# A nanobody against a Chloroflexota single-stranded DNA-binding protein

The target is a single-stranded DNA-binding protein from Chloroflexota.

Target sequence: MSWNNDCRFIGNITHPPHFQRVGESRLPFLRLYLAVDDGREHTAYVRVVAYGDVALLTYPYLQAGSKIMVQARYRQRRRHDRNEKVHEFVADHIVFIDKIDWERGDAARARLQAAQEVSLAGGL

Starting nanobody, numbered sequentially along the chain: QVQLVESGGALVQPGGSLRLSCAASGFTSSTLIYRWYRQAPGKEREWVAGMRSTAIRPSYEDSVKGRFTISRDDARNTVYLQMNSLKPEDTAVYYCNVEGSSSYWGQGTQVTVSS

Computed backbone of the complex, before any changes:
């Protein structure tokens, strides 16, 4: 881990979080947008992505407006077809600052697992 | 191989205190969800407390708020439930649950509060 690539944001998520499984490995993927107060009475909007267990165990407990802290690494991706850079913050840790609605979150986790089981059974 | 072992259950008088421990081994994930459940005789298993490795505040079932505290010691891979002001209705088998990519359960530890 490069100690010179370490970004931290505290803010509120602004849109419903997006979850999917990507690639042949079906790696969990989470994308969210975070409203961050920039300290000058302005709001910055930050695109955050997460993978694996961070994505899988965070997504069911997020709601629009959730206040979180993100520890992330900055990353650029090149878009070959458009010759433009995509700027991303890849979260290594997502910390819930506000109280979690555990009943809602556990139900959402169960629905996510049930959908995975149906897909495996039906996706012969 | 992941294992969870609860300990600390005992017979105690009402108003007393107990500290339950859940020793975890074999976990490799840095994002974990820790839960305590309990099951009284003839009742369904019920959630008591929860915390995430990545959350500032734990959460509690209403009837135990202010009396029970969940905590963890990462260096010892151990999760605790401190139970104060115990009541006869707290009598149950207490189970530790830890979830990463999979969900793991301990065998349970008996807490008996007798007046």
């Amino acid at each position: 881990m490069s100690w010179n690539n370490d970004c931290r944001f505290i803010g509120n998520i602004t849109h419903p979080p997006h979850f999917q499984r990507v690639g042949e490995s079906r790696l969990p993927f989470l994308r969210l947008y975070l409203a961050v107060d920039d300290g000058r009475e302005h709001t910055a909007y930050v695109r955050v992505v997460a993978y694996g267990d961070v994505a899988l165990l965070t997504y069911p407990y997020l709601q629009a407006g959730s206040k979180i802290m993100v520890q992330a690494r900055y990353r650029q991706r090149r878009r070959h077809d458009r010759n433009e850079k995509v700027h991303e913050f890849v979260a290594d840790h997502i910390v819930f600052i506000d109280k979690i609605d555990w009943e809602r979150g556990d139900a959402a986790r169960a629905r996510l697992q049930a959908a995975q089981e149906v897909s495996l059974a039906g996706g012969l | 191989q992941v294992q969870l072992v609860e300990s600390g259950g005992a017979l105690v008088q009402p108003g007393g205190s107990l500290r339950l421990s859940c020793a975890a081994s074999g976990f490799t994930s840095s994002t974990l969800i820790y839960r305590w459940y309990r099951q009284a005789p003839g009742k369904e298993r019920e959630w008591v407390a929860g915390m995430r490795s990545t959350a500032i505040r734990p959460s509690y079932e209403d009837s135990v708020k202010g009396r029970f505290t969940i905590s963890r010691d990462d260096a010892r891979n151990t999760v605790y439930l401190q139970m104060n002001s115990l009541k006869p209705e707290d009598t149950a088998v207490y189970y530790c649950n830890v979830e990463g990519s999979s969900s793991y359960w301990g065998q349970g530890t008996q807490v008996t509060v007798s007046s």

All structures and outcomes here come from comparing computed models of the complex, not from measurements.

## CDR3 and the start of CDR2

The predicted affinity of the G50S/G100S mutant, set against the starting nanobody, comes out ahead. The starting design cannot be placed reliably on the target, so neither glycine has contacts to compare. In the mutant, Ser50 in CDR2 rests against the target's Trp102, and the backbone of Ser100 in CDR3 forms a hydrogen bond with the target's Arg109. Serine adds a little surface and is less flexible than glycine, which may help the loops settle, although the two mutations cannot be credited separately. The double mutant becomes the incumbent, the design on which further mutations are made.

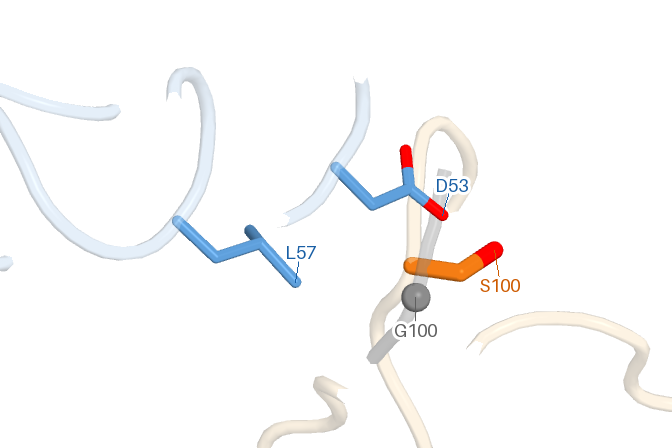
G100S is shown with target residues Asp53 and Leu57, the old side chain in gray, the new one in orange and the target's residues in blue. Throughout, dashed lines are the polar contacts of just the one model drawn; the text follows the consensus of the predictions, so the two can differ.

As far as modelled binding goes, S103Q is beneficial. Neither serine nor glutamine at this CDR3 position keeps a consistent contact with the target, and the binder's Ser100 loses its backbone hydrogen bond to target Arg109. The contacts therefore do not explain the gain. Gln103 is carried forward.

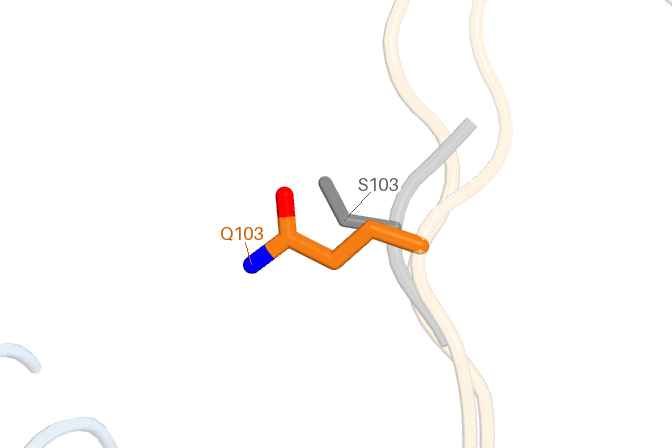
S103Q is shown with no target residue near enough to be drawn.

S100R seems, in the prediction, to hurt binding. The incumbent's Ser100 only grazes target Asp53, Leu56, Leu57 and Arg109. Arginine lies against Asp53 and forms a salt bridge with it, while its backbone hydrogen-bonds to Arg109. Elsewhere, the binder's Arg52 gains a hydrogen bond to target Thr58.

These additions look favorable and do not account for the result. One possibility is that ordering and desolvating a long cation near the target's own Arg109 costs more than the salt bridge returns. Ser100 stays.

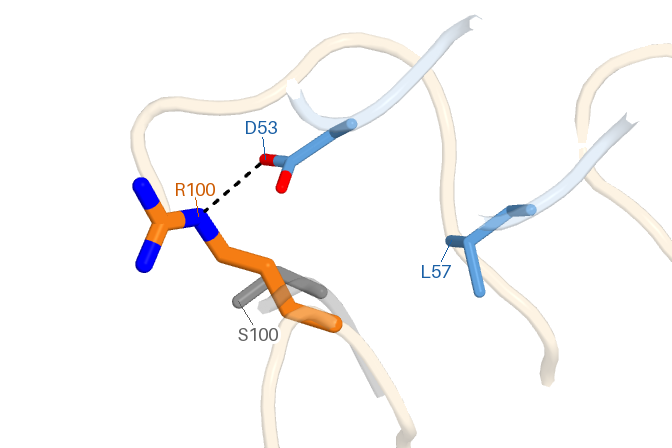
S100R is shown beside target residues Asp53 and Leu57.

## CDR2 along the target's strand and loop

The predicted consequence of A55I is weakened binding. Ala55 in CDR2 makes only glancing contact with target Phe96 and Ile100, and the larger isoleucine merely brushes target Val95. The binder's Arg52 again gains a hydrogen bond to target Thr58, but its Thr54 loses a backbone-to-backbone hydrogen bond with Phe96, which lies in a strand of the target. Such pairing depends on close alignment of the two chains, and a bulky, β-branched neighbor plausibly disturbs it. The incumbent keeps Ala55.

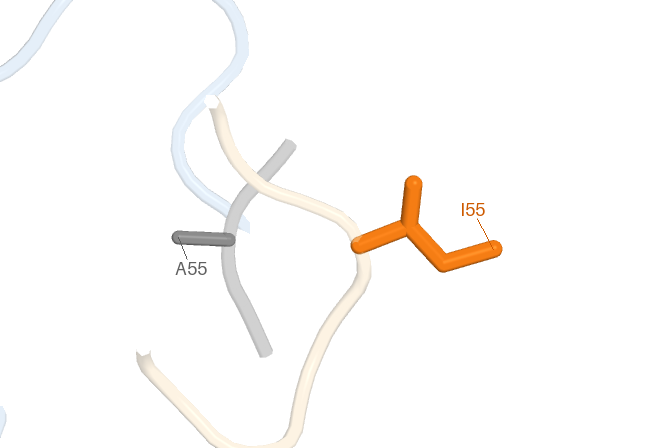
A55I is shown with the old binder laid onto the new pose and no target residue close enough to be drawn.

Set against the incumbent, the R57N mutant comes out far ahead in predicted affinity. Arg57 in CDR2 lies against target Lys99 and makes a backbone hydrogen bond to target Trp102. Asparagine keeps both interactions and adds a hydrogen bond to the backbone of target Ile100. Its neighbors also engage, with Ala55 now resting on Ile100 and Ile56 on target Asp98 and Lys99. In exchange, the binder's Arg52 comes off target Phe96, and its Thr54 gives up a hydrogen bond to the backbone of target Ile94.

A short, neutral amide probably suits this target loop because it can bond to the main chain at close range without placing a positive charge beside a lysine. Asn57 joins the incumbent.

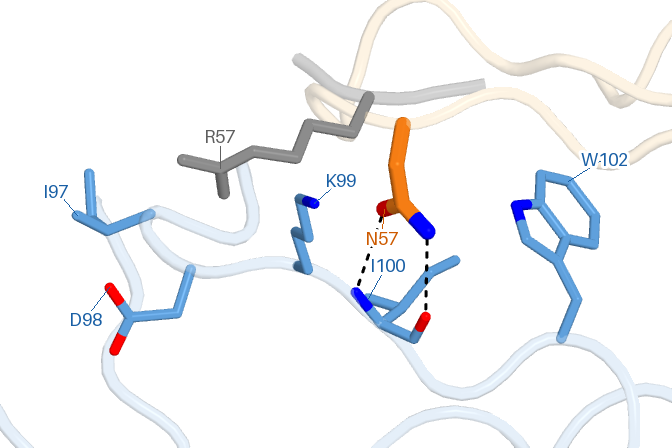
R57N is shown with target residues Ile97, Asp98, Lys99, Ile100 and Trp102.

## The surface around target Leu57 and Trp102

For binding to the target, T31F/E99D is predicted to be strongly detrimental. In the incumbent, Thr31 in CDR1 nestles against Asp53, Val54 and Leu57 of a target helix. Glu99 in CDR3 touches target Leu57 and Arg109 and forms a salt bridge with the arginine. The mutant has no dependable binding arrangement, so its contacts cannot be read. A phenyl ring may be too large for the threonine's place, and aspartate, one methylene shorter than glutamate, may keep the charge but lack the reach. Either or both could be responsible, and neither is kept.

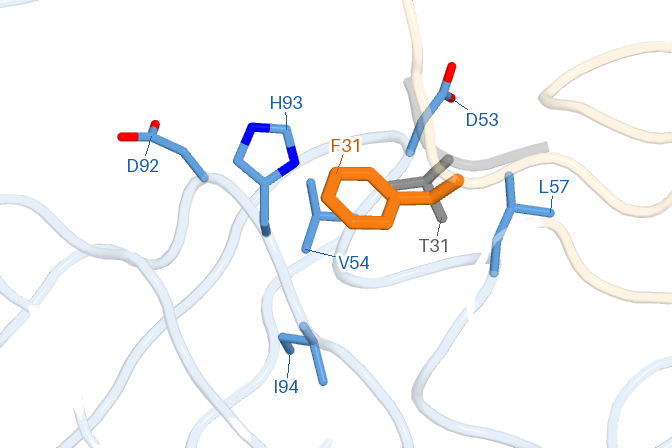
T31F is shown with target residues Asp53, Val54, Leu57, Asp92, His93 and Ile94.

I33V/R52H/T54V/A55G appears to help binding in the model. The binder's Arg52 hydrogen-bonds to the backbone of target Leu57 and leans on Trp102. His52 does the same while also fitting against target Tyr61, Phe96 and Ile100. The binder's Val54 preserves the backbone pairing that threonine makes with Phe96, and broadens the packing from target Val95 alone to Ile94, Val95 and Phe96.

The other mutations give up some contact. Val33 in CDR1 retains the isoleucine's contact with target Trp102 but not with Tyr61, and Gly55 only skims target Phe96 where alanine rests on Ile100. A compact ring among aromatic side chains and a methyl in place of a hydroxyl beside a hydrophobic strand are plausible sources of the gain, but no mutation is tested alone here. All four pass into the incumbent.

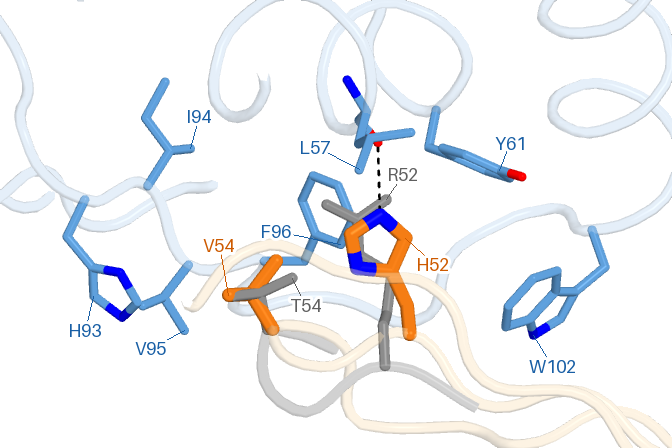
R52H and T54V are shown with target residues Leu57, Tyr61, His93, Ile94, Val95, Phe96 and Trp102.

## CDR1 and CDR3 against the target's helices

The computed consequence of S101A is preserved binding. Ser101 in CDR3 hydrogen-bonds to target Asp53 through its backbone, and alanine makes the same bond. The hydroxyl thus appears dispensable. With no clear gain, the incumbent retains serine.

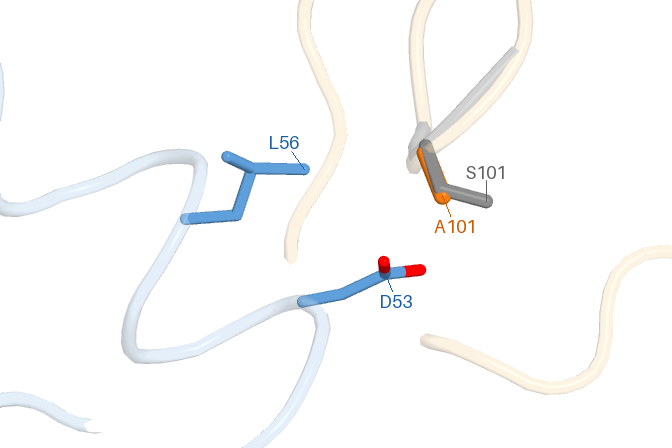
S101A is shown beside target residues Asp53 and Leu56.

The expected affinity of the R35L mutant falls far behind that of the incumbent. Arg35 in CDR1 forms a salt bridge with Asp106 on a target helix, and with leucine in its place the model finds no convincing complex. Leucine is shorter and uncharged, so it offers the carboxylate no partner. Because this mutation stands alone, it points directly to the value of Arg35, most likely through that ion pair. The arginine stays.

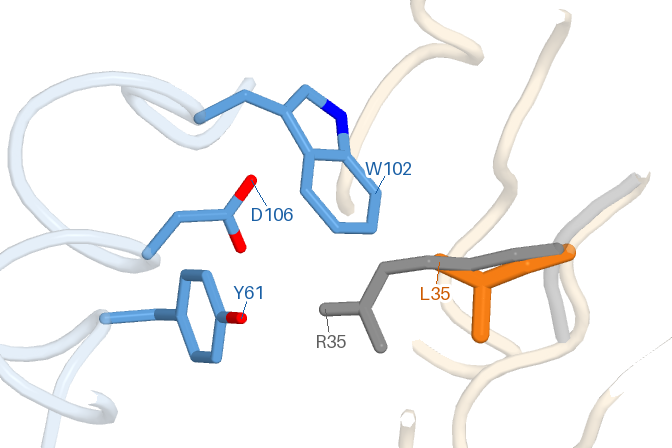
R35L is laid onto the earlier design's pose, with target residues Tyr61, Trp102 and Asp106.

As far as predicted binding goes, S101N is neutral. Asparagine, like serine and alanine, holds target Asp53 by a backbone hydrogen bond. The similar showing of these side chains suggests that the position contributes mainly through its main chain, at least among small residues. Ser101 remains.

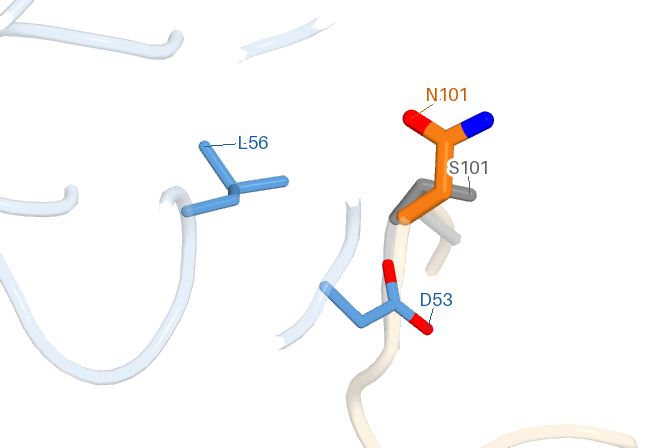
S101N is shown beside target residues Asp53 and Leu56.

T31L/M51V/E99Q/S100V seems to hurt modelled binding severely. In the incumbent, Met51 in CDR2 has only a fleeting contact with target Trp102, and Ser100 is similarly peripheral. Thr31, however, sits against target Asp53, Val54 and Leu57, while Glu99 lies on Leu57 and pairs with Arg109. The mutant cannot be positioned with confidence. Glutamine removes the charge needed for the salt bridge, and leucine may crowd the helix, but the two valines could also alter their loops. The cause stays unresolved, and the whole set is dropped.

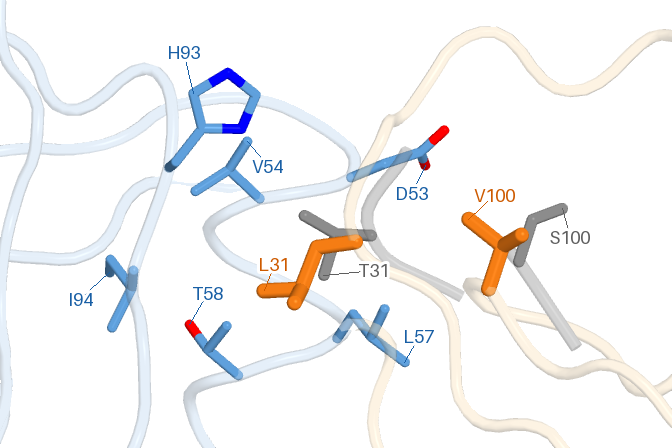
T31L and S100V are shown with target residues Asp53, Val54, Leu57, Thr58, His93 and Ile94.

The predicted consequence of E99L is greatly weakened binding. Leucine cannot reproduce the glutamate's salt bridge with target Arg109, and the nanobody shifts so that Leu99 lies against target Tyr61, Trp102 and Arg109. The binder's Arg35 and Trp47 gain contact with Trp102, and Trp47 also meets target Lys99. Meanwhile, the binder's Thr31 leaves target Leu57, and its His52 loses both the hydrogen bond to that residue's backbone and the contact with Tyr61.

The salt bridge probably helps hold the wider interface in register, a role that the new packing does not fill. Glu99 is retained.

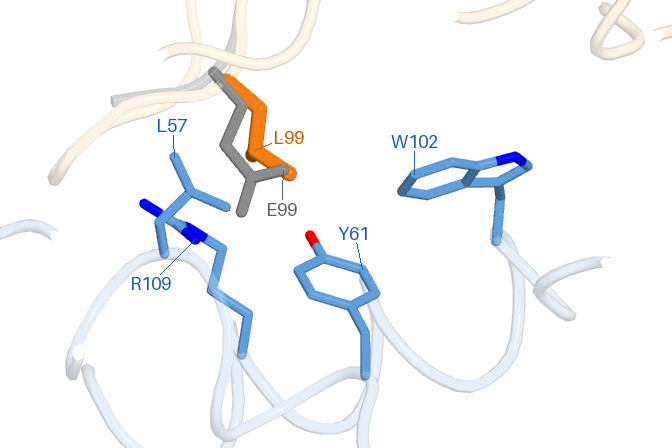
E99L is shown with the old binder laid onto the new pose, along with target residues Leu57, Tyr61, Trp102 and Arg109.

In computed affinity, the L32M mutant comes out about even with the incumbent. Leucine and methionine at this CDR1 position both just brush target Leu57. Exchanging hydrophobic side chains of similar size apparently matters little where the contact is so light. Leu32 stays.

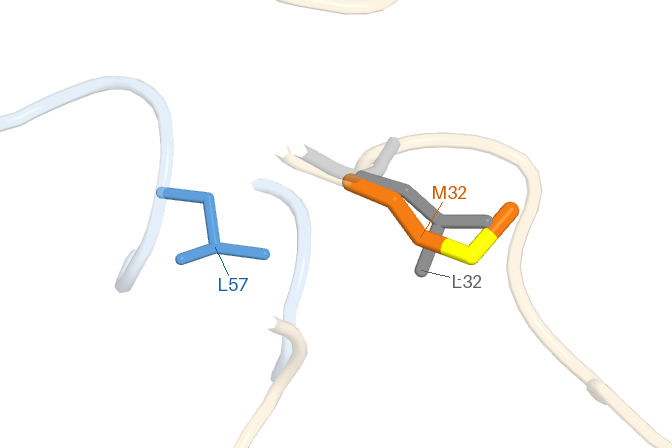
L32M is shown beside target residue Leu57.

## CDR2 and the target's aromatic cluster

Where binding to the target is concerned, H52V/V54H is predicted to be highly detrimental. The incumbent's His52 sits among target Tyr61, Phe96, Ile100 and Trp102 and bonds to the backbone of Leu57, while its Val54 lies along the target strand from Ile94 to Phe96. Swapping them leaves no trustworthy model of the complex. Valine at 52 has neither a ring nor a hydrogen-bonding side chain, and histidine at 54 may be too bulky or polar for the strand. Composition is unchanged, so placement evidently matters, though the share of each site is unknown. The swap is not adopted.

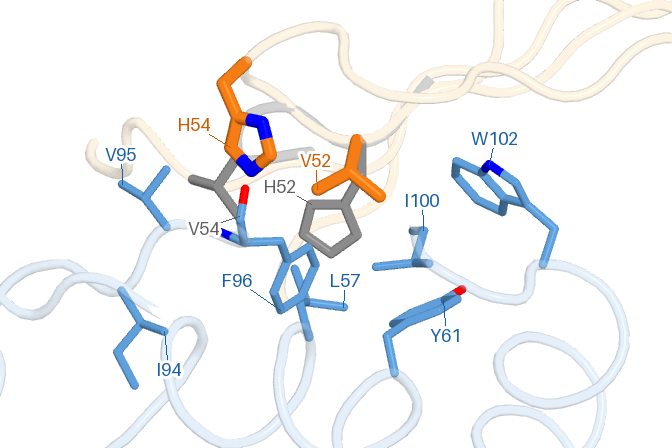
H52V/V54H is laid onto the earlier design's pose, with target residues Leu57, Tyr61, Ile94, Val95, Phe96, Ile100 and Trp102.

L32F/H52D/N57L/E99D appears to do great harm to predicted binding. Again no reliable arrangement emerges, so only the incumbent's contacts offer clues. Asp52 would bring a charge into the largely nonpolar site of the histidine. The binder's Leu57 could not make the asparagine's side-chain hydrogen bond to the backbone of target Ile100, and Asp99 might fall short of target Arg109. Phe32 enlarges a side chain that scarcely reaches the target. No single mutation can be blamed, and none is carried forward.

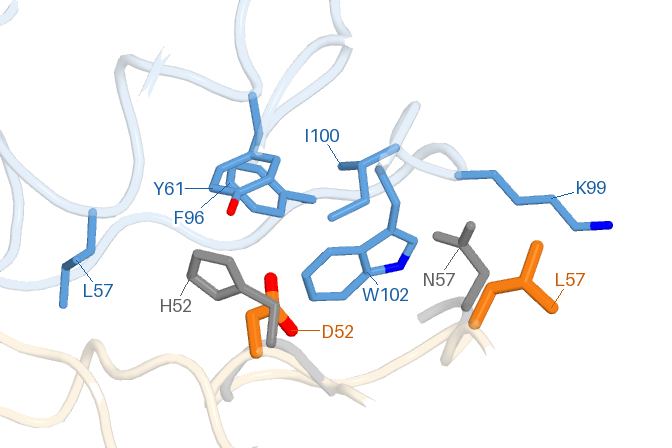
H52D and N57L are laid onto the earlier design's pose, with target residues Leu57, Tyr61, Phe96, Lys99, Ile100 and Trp102.

The modelled consequence of H52M is much weaker binding. Methionine touches the same target side chains as histidine, those of Tyr61, Phe96, Ile100 and Trp102, but lacks the hydrogen bond to the backbone of Leu57. The binder's Val54 also loses its packing against target Ile94 and Phe96, along with its backbone pairing to Phe96. New hydrogen bonds from binder Ser29 to target Asp53 and from binder Asn57 to the Phe96 backbone do not compensate, nor does contact between binder Val33 and target Leu57.

Filling this site with a hydrophobic chain seems insufficient. The rigid, hydrogen-bonding imidazole may also keep CDR2 aligned with the strand, and His52 stays.

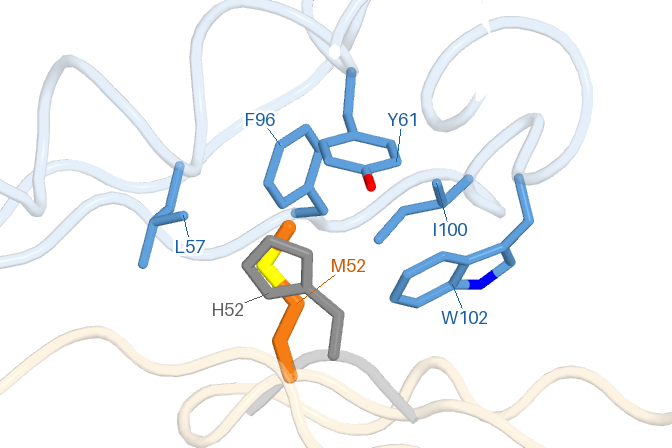
H52M is shown with target residues Leu57, Tyr61, Phe96, Ile100 and Trp102.

## The interface as a whole

The best design carries I33V/G50S/R52H/T54V/A55G/R57N/G100S/S103Q. It is predicted to bind far better than the starting nanobody, and its interface is modelled with confidence.

Final sequence: QVQLVESGGALVQPGGSLRLSCAASGFTSSTLVYRWYRQAPGKEREWVASMHSVGINPSYEDSVKGRFTISRDDARNTVYLQMNSLKPEDTAVYYCNVESSSQYWGQGTQVTVSS

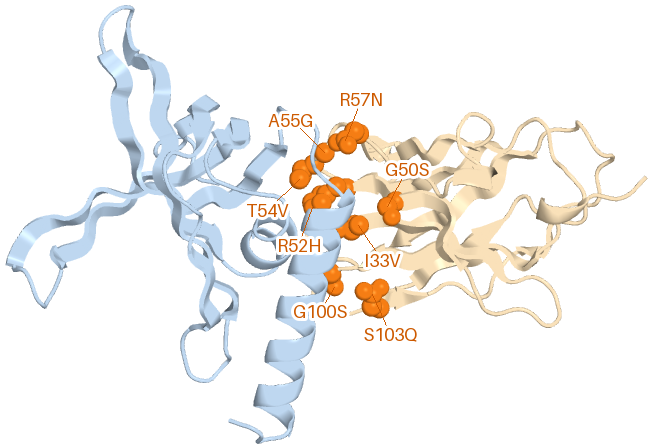
The whole final complex is shown with the target in pale blue, the binder in pale orange and the side chains that differ from the start as orange spheres.

The predictions favor a CDR2 that combines close packing with hydrogen bonds to the target's main chain. That means histidine at binder position 52, among the aromatic rings and bonded to target Leu57, and asparagine at 57, bonded to target Ile100. Between them, a small β-branched residue such as valine at 54 pairs with target Phe96, a small residue suits 55, and Ile56 lies on target Asp98 and Lys99. The binder's compact Val33, Ser50 and Ser59 gather around target Trp102.

Against the helices, the models favor long, complementary charges, with binder Arg35 facing target Asp106 and binder Glu99 facing target Arg109. The small Ser29 and Thr31 cover the region of target Asp53, although Thr31 is never varied alone. Binder positions 32 and 101 tolerate the modest substitutions tried, and glutamine is preferred to serine at 103 for no visible reason.

The predictions argue against replacing either salt-bridging residue with leucine, trading His52 for a side chain that only packs, or placing isoleucine at 55 or arginine at 100. Added contacts do not by themselves improve predicted binding, least of all when they come at the expense of the Glu99 salt bridge or the backbone pairing with the target's strand.